Substitutions in a nanobody directed at Blautia RpoE

Target, the ECF RNA polymerase sigma factor RpoE from Blautia: MRINEDNFVEQLKFRNEKALEYVIDNYGRIVKSVIKKHLFSLEYYQEECINDVFLAVWENINSYRAEKSSFTNWIAGISRYKAIDYKRKYLNREQAENLDDVVAGEEDREQLKLIEKELSEEMEEMLSCLNPEDRELFMKLYVDEMEPEEVSRQTGIKKDVIYNRVSRGKRKIRKLFSGQKGENSYEQ

Starting nanobody, numbered sequentially along the chain: DVQLVESGGGLVQAGGSLGLSCAASGTFSKYNIMGWYRQAPGKQREMVATSTISGSTDYADSAKGRFTISRDNAKNTVYLQMNSLKPEDTAVYYCNYEDFEDVFFSIDYWGQGTQVTVSS

Folding the sequences together gives this model.
């Protein structure tokens, strides 16, 4: 049986491993995007968190309600939730109380808003270590979700310089706020 | 995928000069940053200098005024000219190519490293 957009959810519910492969192949970019955005200061843990998202999809597919939420929104919500858990565990050095919890139902729109607010507040705290110009740049890109092209137009900063400032800021944040044991890994 | 080939390391006397070169090959995204990092024994890897495609540069405080990064975009090659070298510059120097898929998402490629030893 070929797995496709019309049947992969049902096949996941039937425990067909090919349907999980379909999710990884067709939704992996969104998961990776969300995790890398929110865990940029915890690079060492990103791949593990990504894998935990796919495990959560596999384990919790029966909670997904297609009539209430797109699968894209649902898996993005799981990804954000997992990112919060990783930040709480490794950045704040507090024990995660709900390490294995997965919540992404559509009736949880208010829960998703609270999660996104908490991630934004954590980001603002980390950004306090940056000079005002770089902090504002991060706020435009991360909090306001502006496209780099629009930020470049508004500020007059060339796009490759924007990319550079974000990279430098992420490195500074990781140096000052990383809760990981050891160091930033430069694995190839 | 990006491959990096470094050259130019070696042994040099304090006060001397040394030039490093790093050529990148492979498939590149639209935005990238090339640079040099170094790691001395028992220390964490640290940035030395970086250059954007448009030629904007960054230097660590320890490198300012002594080191110059330059970049040849046609050859995808970055150079580090190191002058007035000190024994504390002794380290393995790594070329870095940071390739951006998105403003927040990048992949770092690293060279194998080249040893620079500055004798007193």
């Amino acid at each position: 049986m070929r797995i496709n957009e019309d049947n992969f959810v049902e096949q996941l519910k039937f425990r067909n491993e090919k349907a999980l492969e379909y999710v990884i192949d067709n939704y992996g970019r969104i998961v990776k995007s969300v995790i890398k955005k929110h865990l940029f200061s915890l690079e060492y843990y990103q791949e593990e968190c990504i894998n935990d998202v796919f495990l959560a999809v596999w384990e919790n597919i029966n909670s997904y309600r297609a009539e209430k939420s797109s699968f894209t929104n649902w898996i993005a919500g799981i990804s954000r939730y997992k990112a919060i858990d990783y930040k709480r565990k490794y950045l704040n050095r507090e024990q995660a109380e709900n390490l294995d919890d997965v919540v992404a139902g559509e009736e949880d729109r208010e829960q998703l808003k609270l999660i996104e607010k908490e991630l934004s507040e954590e980001m603002e705290e980390m950004l306090s270590c940056l000079n005002p110009e770089d902090r504002e740049l991060f706020m435009k890109l991360y909090v306001d979700e502006m496209e780099p092209e629009e930020v470049s137009r508004q500020t007059g900063i060339k796009k490759d310089v924007i990319y550079n400032r974000v990279s430098r800021g992420k490195r500074k944040i990781r140096k000052l706020f990383s809760g990981q044991k050891g160091e930033n890994s430069y694995e190839q | 995928d990006v491959q990096l080939v470094e050259s130019g390391g070696g042994l040099v006397q304090a006060g001397g000069s040394l030039g490093l070169s790093c050529a990148a090959s492979g498939t590149f995204s639209k935005y990238n940053i090339m640079g040099w990092y170094r790691q001395a024994p028992g220390k964490q890897r640290e940035m030395v200098a970086t250059s954007t495609i448009s030629g904007s540069t960054d230097y660590a405080d320890s490198a300012k005024g002594r080191f110059t990064i330059s970049r040849d975009n046609a050859k995808n090659t970055v150079y580090l000219q190191m002058n007035s070298l000190k024994p504390e510059d002794t380290a393995v120097y790594y070329c870095n190519y940071e390739d951006f898929e998105d403003v927040f998402f990048s992949i770092d490629y690293w060279g194998q490293g080249t040893q620079v030893t500055v004798s007193s």

All structures and binding effects were computed rather than measured, and experiments might give different results.

Trial 1. F100Q was made in the starting design, the initial template (the best design so far). Phe100, in binder loop CDR3, lay against target Tyr163 and Ser167. The variant was predicted to be a far worse binder and had no reliable pose. Polar glutamine probably could not replace the ring's broad contact with the target tyrosine.

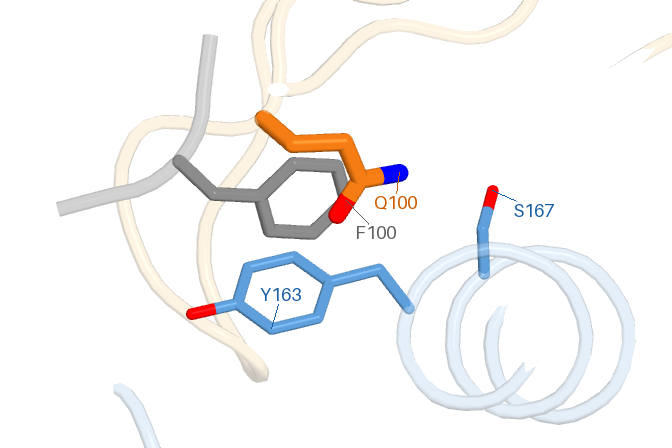
F100Q near target Tyr163 and Ser167, with the old side chain gray, the new one orange and target residues blue. Each close-up shows one of several predicted models, with close polar atoms joined by dashes; a bond that most other predictions lack is treated as absent in the text.

Trial 2. S56E replaced a CDR2 serine that only grazed target Val161. It rendered the binder neither more nor less potent in the model. Glu56 rested against Val161 and formed a salt bridge with target Arg165, but solvation costs may have offset the charge pairing. The template was retained.

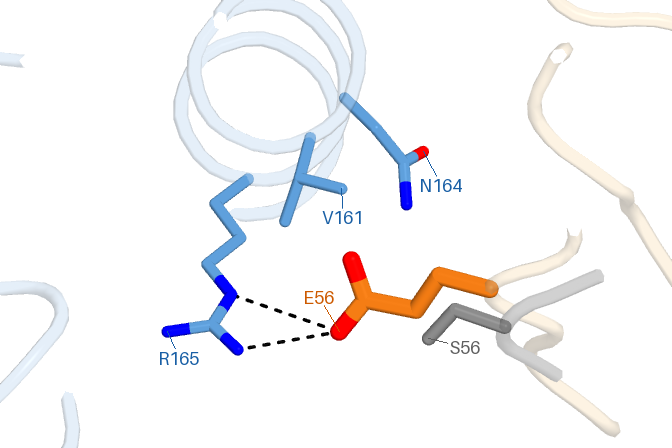
S56E with target Val161, Asn164 and Arg165.

Trial 3. V103T+F105S altered CDR3, where Val103 nestled among target Leu141, Pro148, Tyr163 and Val166, and Phe105 met target Ser33 and Lys36. With this pair, predicted binding weakened sharply, and no dependable pose emerged. Both substitutions exchanged nonpolar surface for a hydroxyl, so either could have been responsible.

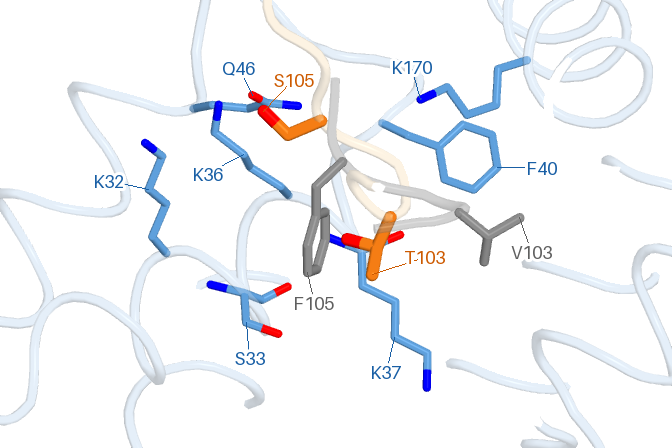
V103T+F105S laid onto the template's pose, with target residues including Ser33, Lys36 and Lys170.

Trial 4. F100I removed the binder ring lying against target Tyr163 and Ser167. The computed effect was a large drop in affinity, with no trustworthy pose. Isoleucine is nonpolar but branched, so this result and F100Q together suggested that the site needed a flat aromatic face as well as hydrophobicity.

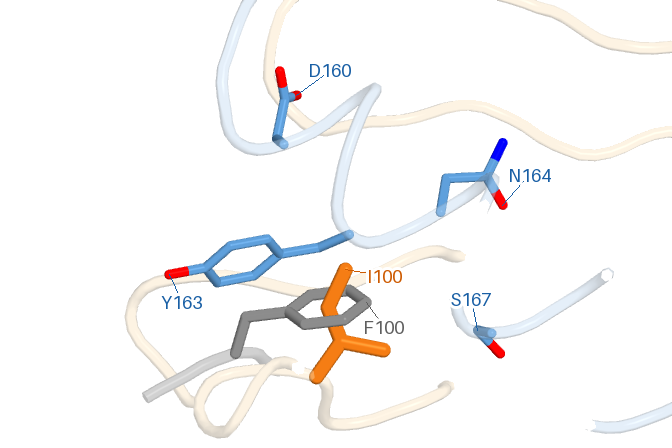
F100I with target Asp160, Tyr163, Asn164 and Ser167.

Trial 5. D102F+D108W replaced CDR3 aspartates: Asp102 brushed target Tyr163, and Asp108 formed a salt bridge with target Arg171. The pair appeared to leave predicted affinity far lower, and the binder could not be placed reliably. Lost charge pairing or added bulk could have contributed, but the substitutions were not separated.

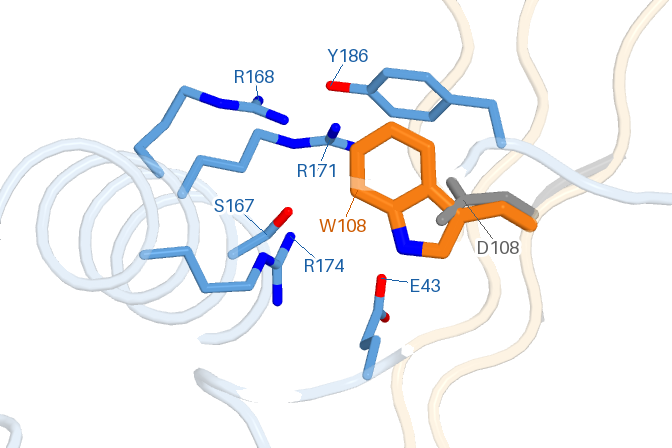
D108W laid onto the template's pose, with target residues including Arg168, Arg171 and Arg174.

Trial 6. V103T+F105M changed the binder valine in the target's Leu141, Pro148, Tyr163 and Val166 patch and the phenylalanine beside target Ser33 and Lys36. Introduced into the template, they greatly loosened modelled binding and gave no credible pose. A nonpolar residue at 105 thus offered no rescue. A threonine hydroxyl in a nonpolar patch was a plausible fault shared with trial 3, although both variants also lacked Phe105.

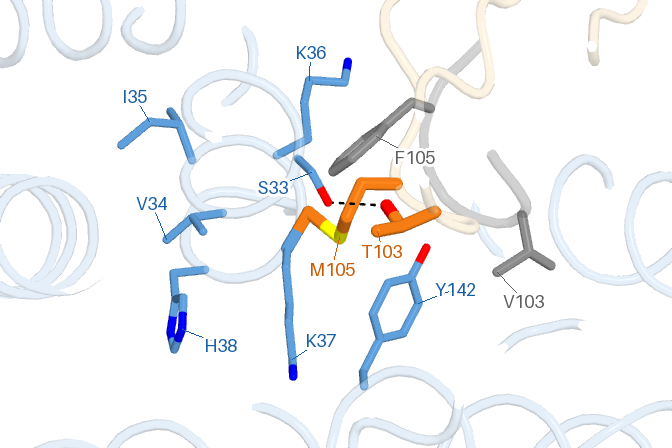
V103T+F105M with target residues including Ser33, Lys36 and Tyr142.

Trial 7. S56E+D99Y changed binder Ser56, in marginal contact with target Val161, and CDR3 Asp99, which had no persistent partner. The variant was predicted to be a better binder and became the template. Glu56 lay against Val161, and binder Asp102 gained a hydrogen bond to target Ser33. Because S56E alone had been neutral, D99Y probably mattered, alone or in combination. Tyr99 made no lasting contact, so its effect may have been indirect.

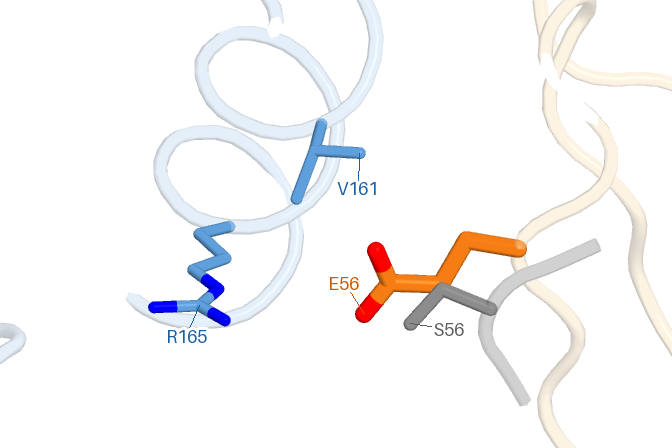
S56E with target Val161 and Arg165.

Trial 8. I53R changed a CDR2 residue whose backbone hydrogen-bonded to target Asp160. It left the binder about equally potent in the model, and the template stood. Arg53 kept that bond and added no salt bridge, consistent with a position that bound through its main chain.

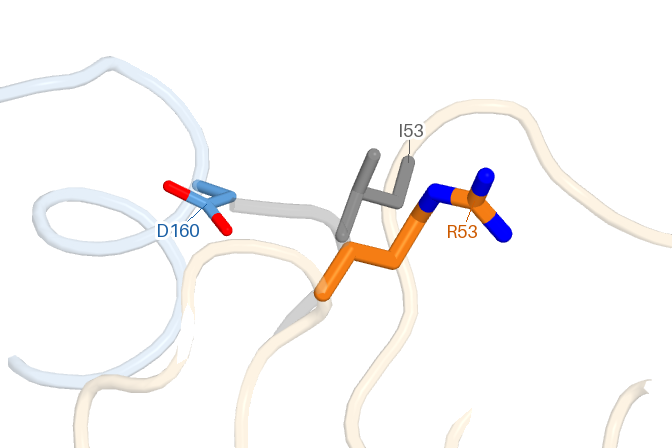
I53R beside target Asp160.

Trial 9. E101G removed a CDR3 glutamate that formed a salt bridge with target Arg29. With it, predicted binding weakened markedly. Gly101 had no stable partner and the pose shifted, separating binder Asp102, Phe104 and Phe105 from target Ser33, Lys37 and Lys36, respectively. Glycine probably both removed an anchoring side chain and made the loop too flexible.

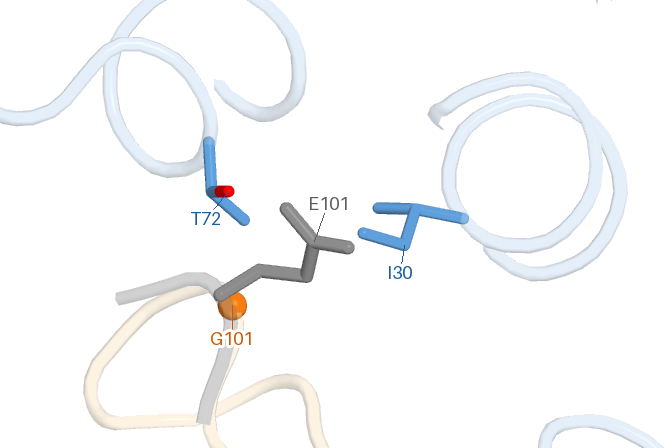
E101G with target Ile30 and Thr72, the template laid onto the new pose.

Trial 10. D108L replaced binder Asp108, which in this template only skimmed target Arg171. The computed affinity was essentially unchanged, and the substitution was not kept. Leu108 made no sustained contact, and the aspartate had apparently contributed little in this pose.

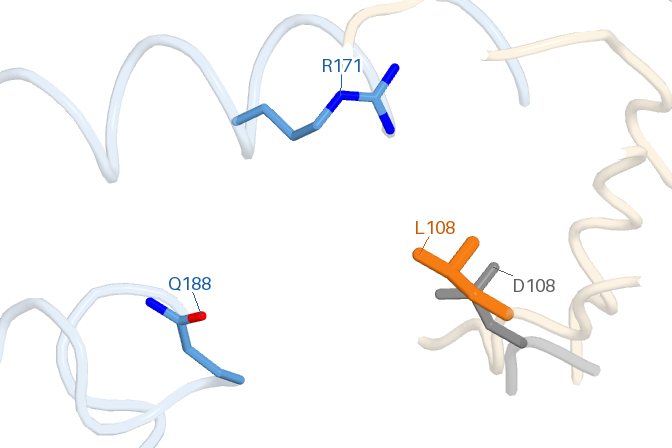
D108L with target Arg171 and Gln188.

Trial 11. V103I+F104M altered neighboring CDR3 residues. Val103 contacted target Leu141, Pro148, Tyr163 and Val166; Phe104 contacted target Lys37, Leu141 and Tyr142, with a backbone hydrogen bond to Lys170. The pair appeared to leave predicted affinity lower. Ile103 additionally reached target Ile162, while Met104 exchanged Lys37 for Val166 and lost the backbone bond. The pose shifted, pairing binder Asp58 with target Arg171 but drawing binder Tyr31 and Ile53 off target Asp160, and Phe100 off target Ser167. Repacking may have displaced these anchors, although neither substitution was isolated.

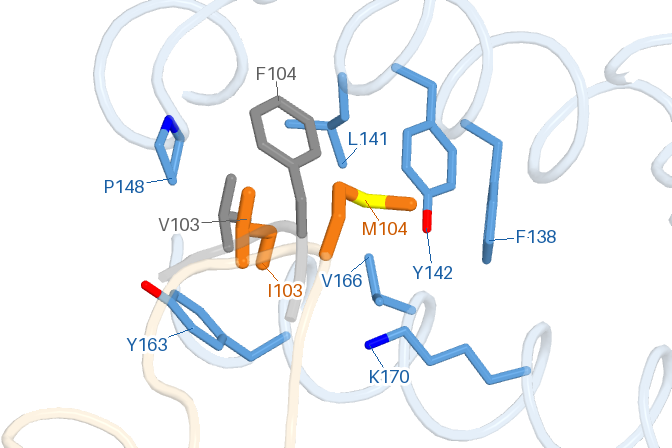
V103I+F104M with target residues including Leu141, Tyr142, Val166 and Lys170, the template laid onto the new pose.

Trial 12. E101F replaced the binder glutamate paired with target Arg29. Introduced into the template, it tightened modelled binding and was carried forward. The pose shifted, and Phe101 settled against target Glu17, Leu20, Glu21 and Ile24. Binder Asp1 gained backbone hydrogen bonds with target Arg15 and Glu17, despite sharing the latter's charge, while contacts with target Ser33, Lys37 and, from binder Val103, Leu141 lapsed. Unlike glycine, the ring could cover nonpolar helix surface, which probably outweighed the lost salt bridge.

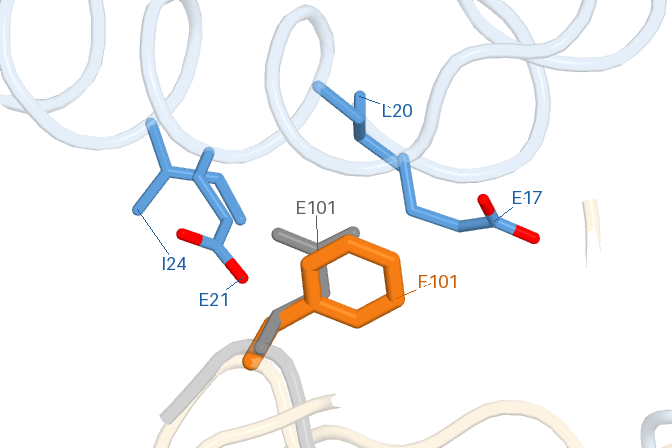
E101F with target Glu17, Leu20, Glu21 and Ile24, the previous template laid onto the new pose.

Trial 13. V103S+F104G shortened binder Val103, which touched target Pro148, Tyr163 and Val166, and Phe104, which touched target Glu47, Leu141, Tyr142 and Val166 and hydrogen-bonded through its backbone to Asn51 and Lys170. The variant was predicted to be a far worse binder, with no well-defined pose. Together, the substitutions probably stripped too much nonpolar bulk from the loop.

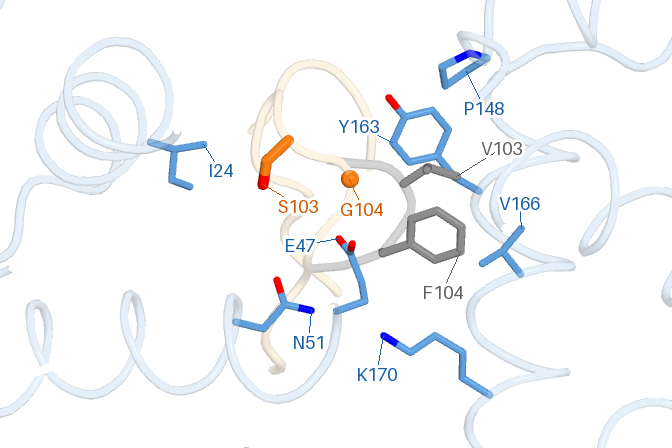
V103S+F104G laid onto the template's pose, with target residues including Asn51, Pro148, Tyr163 and Val166.

Trial 14. Y99H replaced binder Tyr99, which now lay against target Glu17 and hydrogen-bonded to Glu21. It rendered the binder much less potent in the model, and no reliable pose was found. Histidine is smaller and more polar, and probably could not reproduce both the tyrosine's packing and the reach of its hydroxyl.

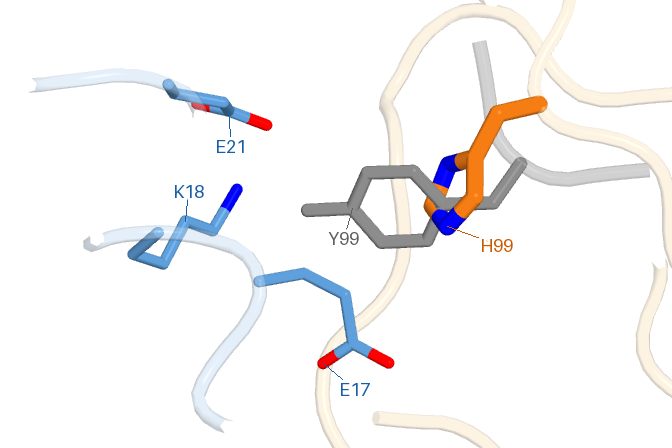
Y99H laid onto the template's pose, with target Glu17, Lys18 and Glu21.

Trial 15. F104L exchanged the binder ring that contacted target Glu47, Leu141, Tyr142 and Val166, at a position whose backbone bonded to target Asn51 and Lys170. With it, predicted binding improved, and the variant became the template. Leu104 kept the backbone bonds and the Glu47 and Tyr142 contacts, and binder Val103 regained target Leu141. Binder Thr27, Phe28 and Thr52 lost contacts with target Glu17, Lys18 and Asp160, respectively. Leucine may have fitted the space more comfortably, although the contacts alone did not explain the gain.

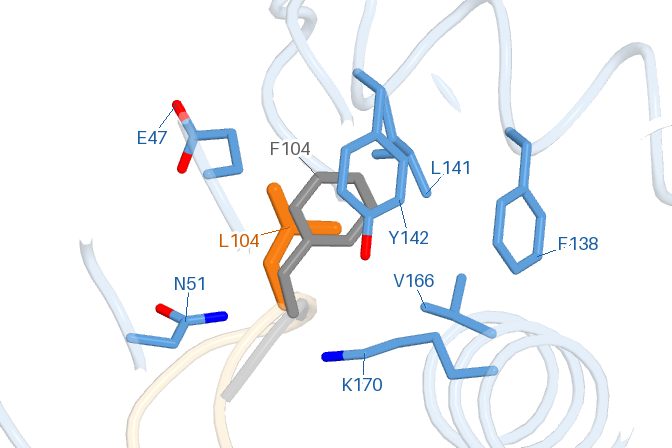
F104L with target residues including Glu47, Asn51, Leu141, Tyr142 and Lys170.

Trial 16. L104N+D108R changed binder Leu104, which met target Glu47 and Tyr142 and bonded through its backbone to Asn51 and Lys170, and Asp108, again salt-bridged to target Arg171. The computed effect was a steep fall in affinity, without a dependable pose. Asparagine made a packing position polar, and arginine brought like charge toward Arg171; either might have sufficed.

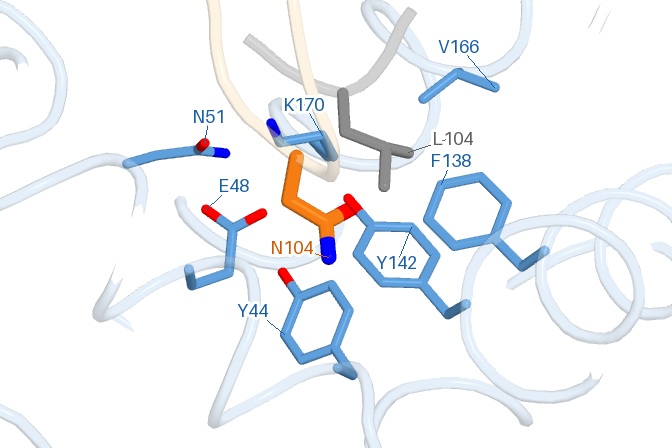
L104N laid onto the template's pose, with target residues including Asn51, Tyr142 and Lys170.

Trial 17. D108L was repeated in the current template, where binder Asp108 paired with target Arg171. It appeared to leave predicted affinity far lower. Leu108 only grazed target Tyr186. Binder Thr52 regained target Asp160, but binder Asp58, Glu98 and Phe100 lost contacts with target Arg168, Arg171 and Ser167, respectively. The contrast with trial 10 suggested that Asp108 mattered when the pose engaged its charge.

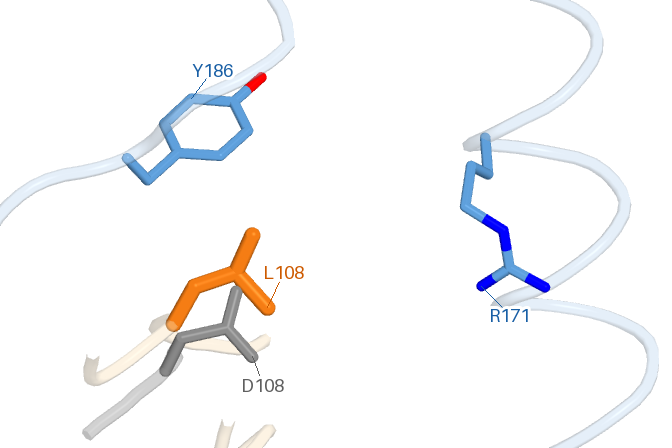
D108L with target Arg171 and Tyr186.

Trial 18. L104A trimmed the binder leucine that touched target Glu47 and Tyr142 and bonded through its backbone to Asn51 and Lys170. Introduced into the template, it greatly loosened modelled binding. Ala104 retained the backbone bonds and Tyr142 contact but no longer reached Glu47. A methyl group was probably too small to fill the site.

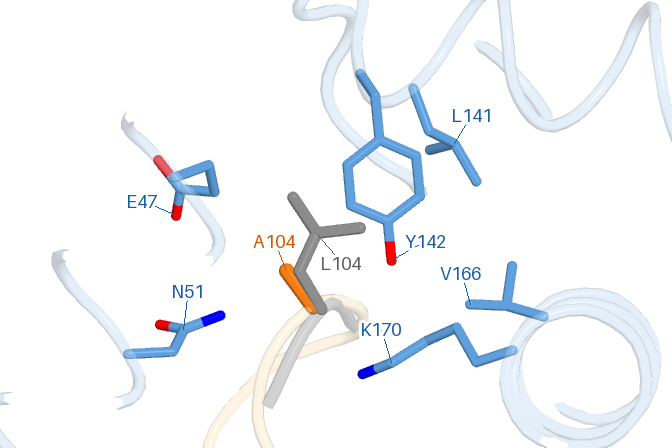
L104A with target residues including Glu47, Asn51, Tyr142 and Lys170.

The best design, from trial 15, carried S56E+D99Y+E101F+F104L. It had a confidently modelled interface and was predicted to bind far better than the starting nanobody.

Its sequence: DVQLVESGGGLVQAGGSLGLSCAASGTFSKYNIMGWYRQAPGKQREMVATSTISGETDYADSAKGRFTISRDNAKNTVYLQMNSLKPEDTAVYYCNYEYFFDVLFSIDYWGQGTQVTVSS

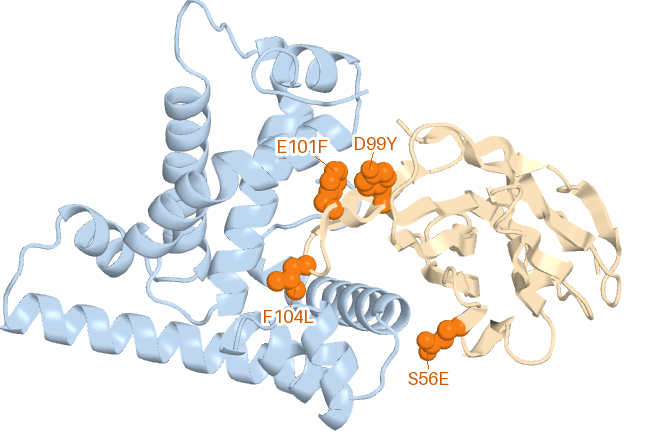
The final complex, with the target pale blue, the binder pale orange and side chains differing from the start shown as orange spheres.

Overall, the predictions favored a largely nonpolar CDR3 spanning the target's N-terminal and C-terminal helices. Aromatic residues suited binder positions 99 to 101: tyrosine at 99 for target Glu17 and Glu21, phenylalanine at 100 for Tyr163, and phenylalanine at 101 for Leu20 and Ile24. Leucine was the best residue tried at 104, beside target Glu47 and Tyr142, with its backbone bonded to Asn51 and Lys170. Binder Val103 met target Leu141, Pro148 and Tyr163, and Phe105 finally lay against target Leu20, Ile24, Asn51, Phe54 and Leu55, although neither position was varied alone.

Around this core, the model favored acidic partners for the target's arginines, with binder Glu98 and Asp108 at Arg171 and Asp58 at Arg168. Binder Thr52 and Ser54 hydrogen-bonded to target Asp160, while positions 53 and 56 tolerated the charged residues tried. The predictions disfavored losing the ring at 100, histidine at 99, glycine at 101, small or polar residues across 103 to 105, and removing the charge at 108 in a pose where it paired with Arg171.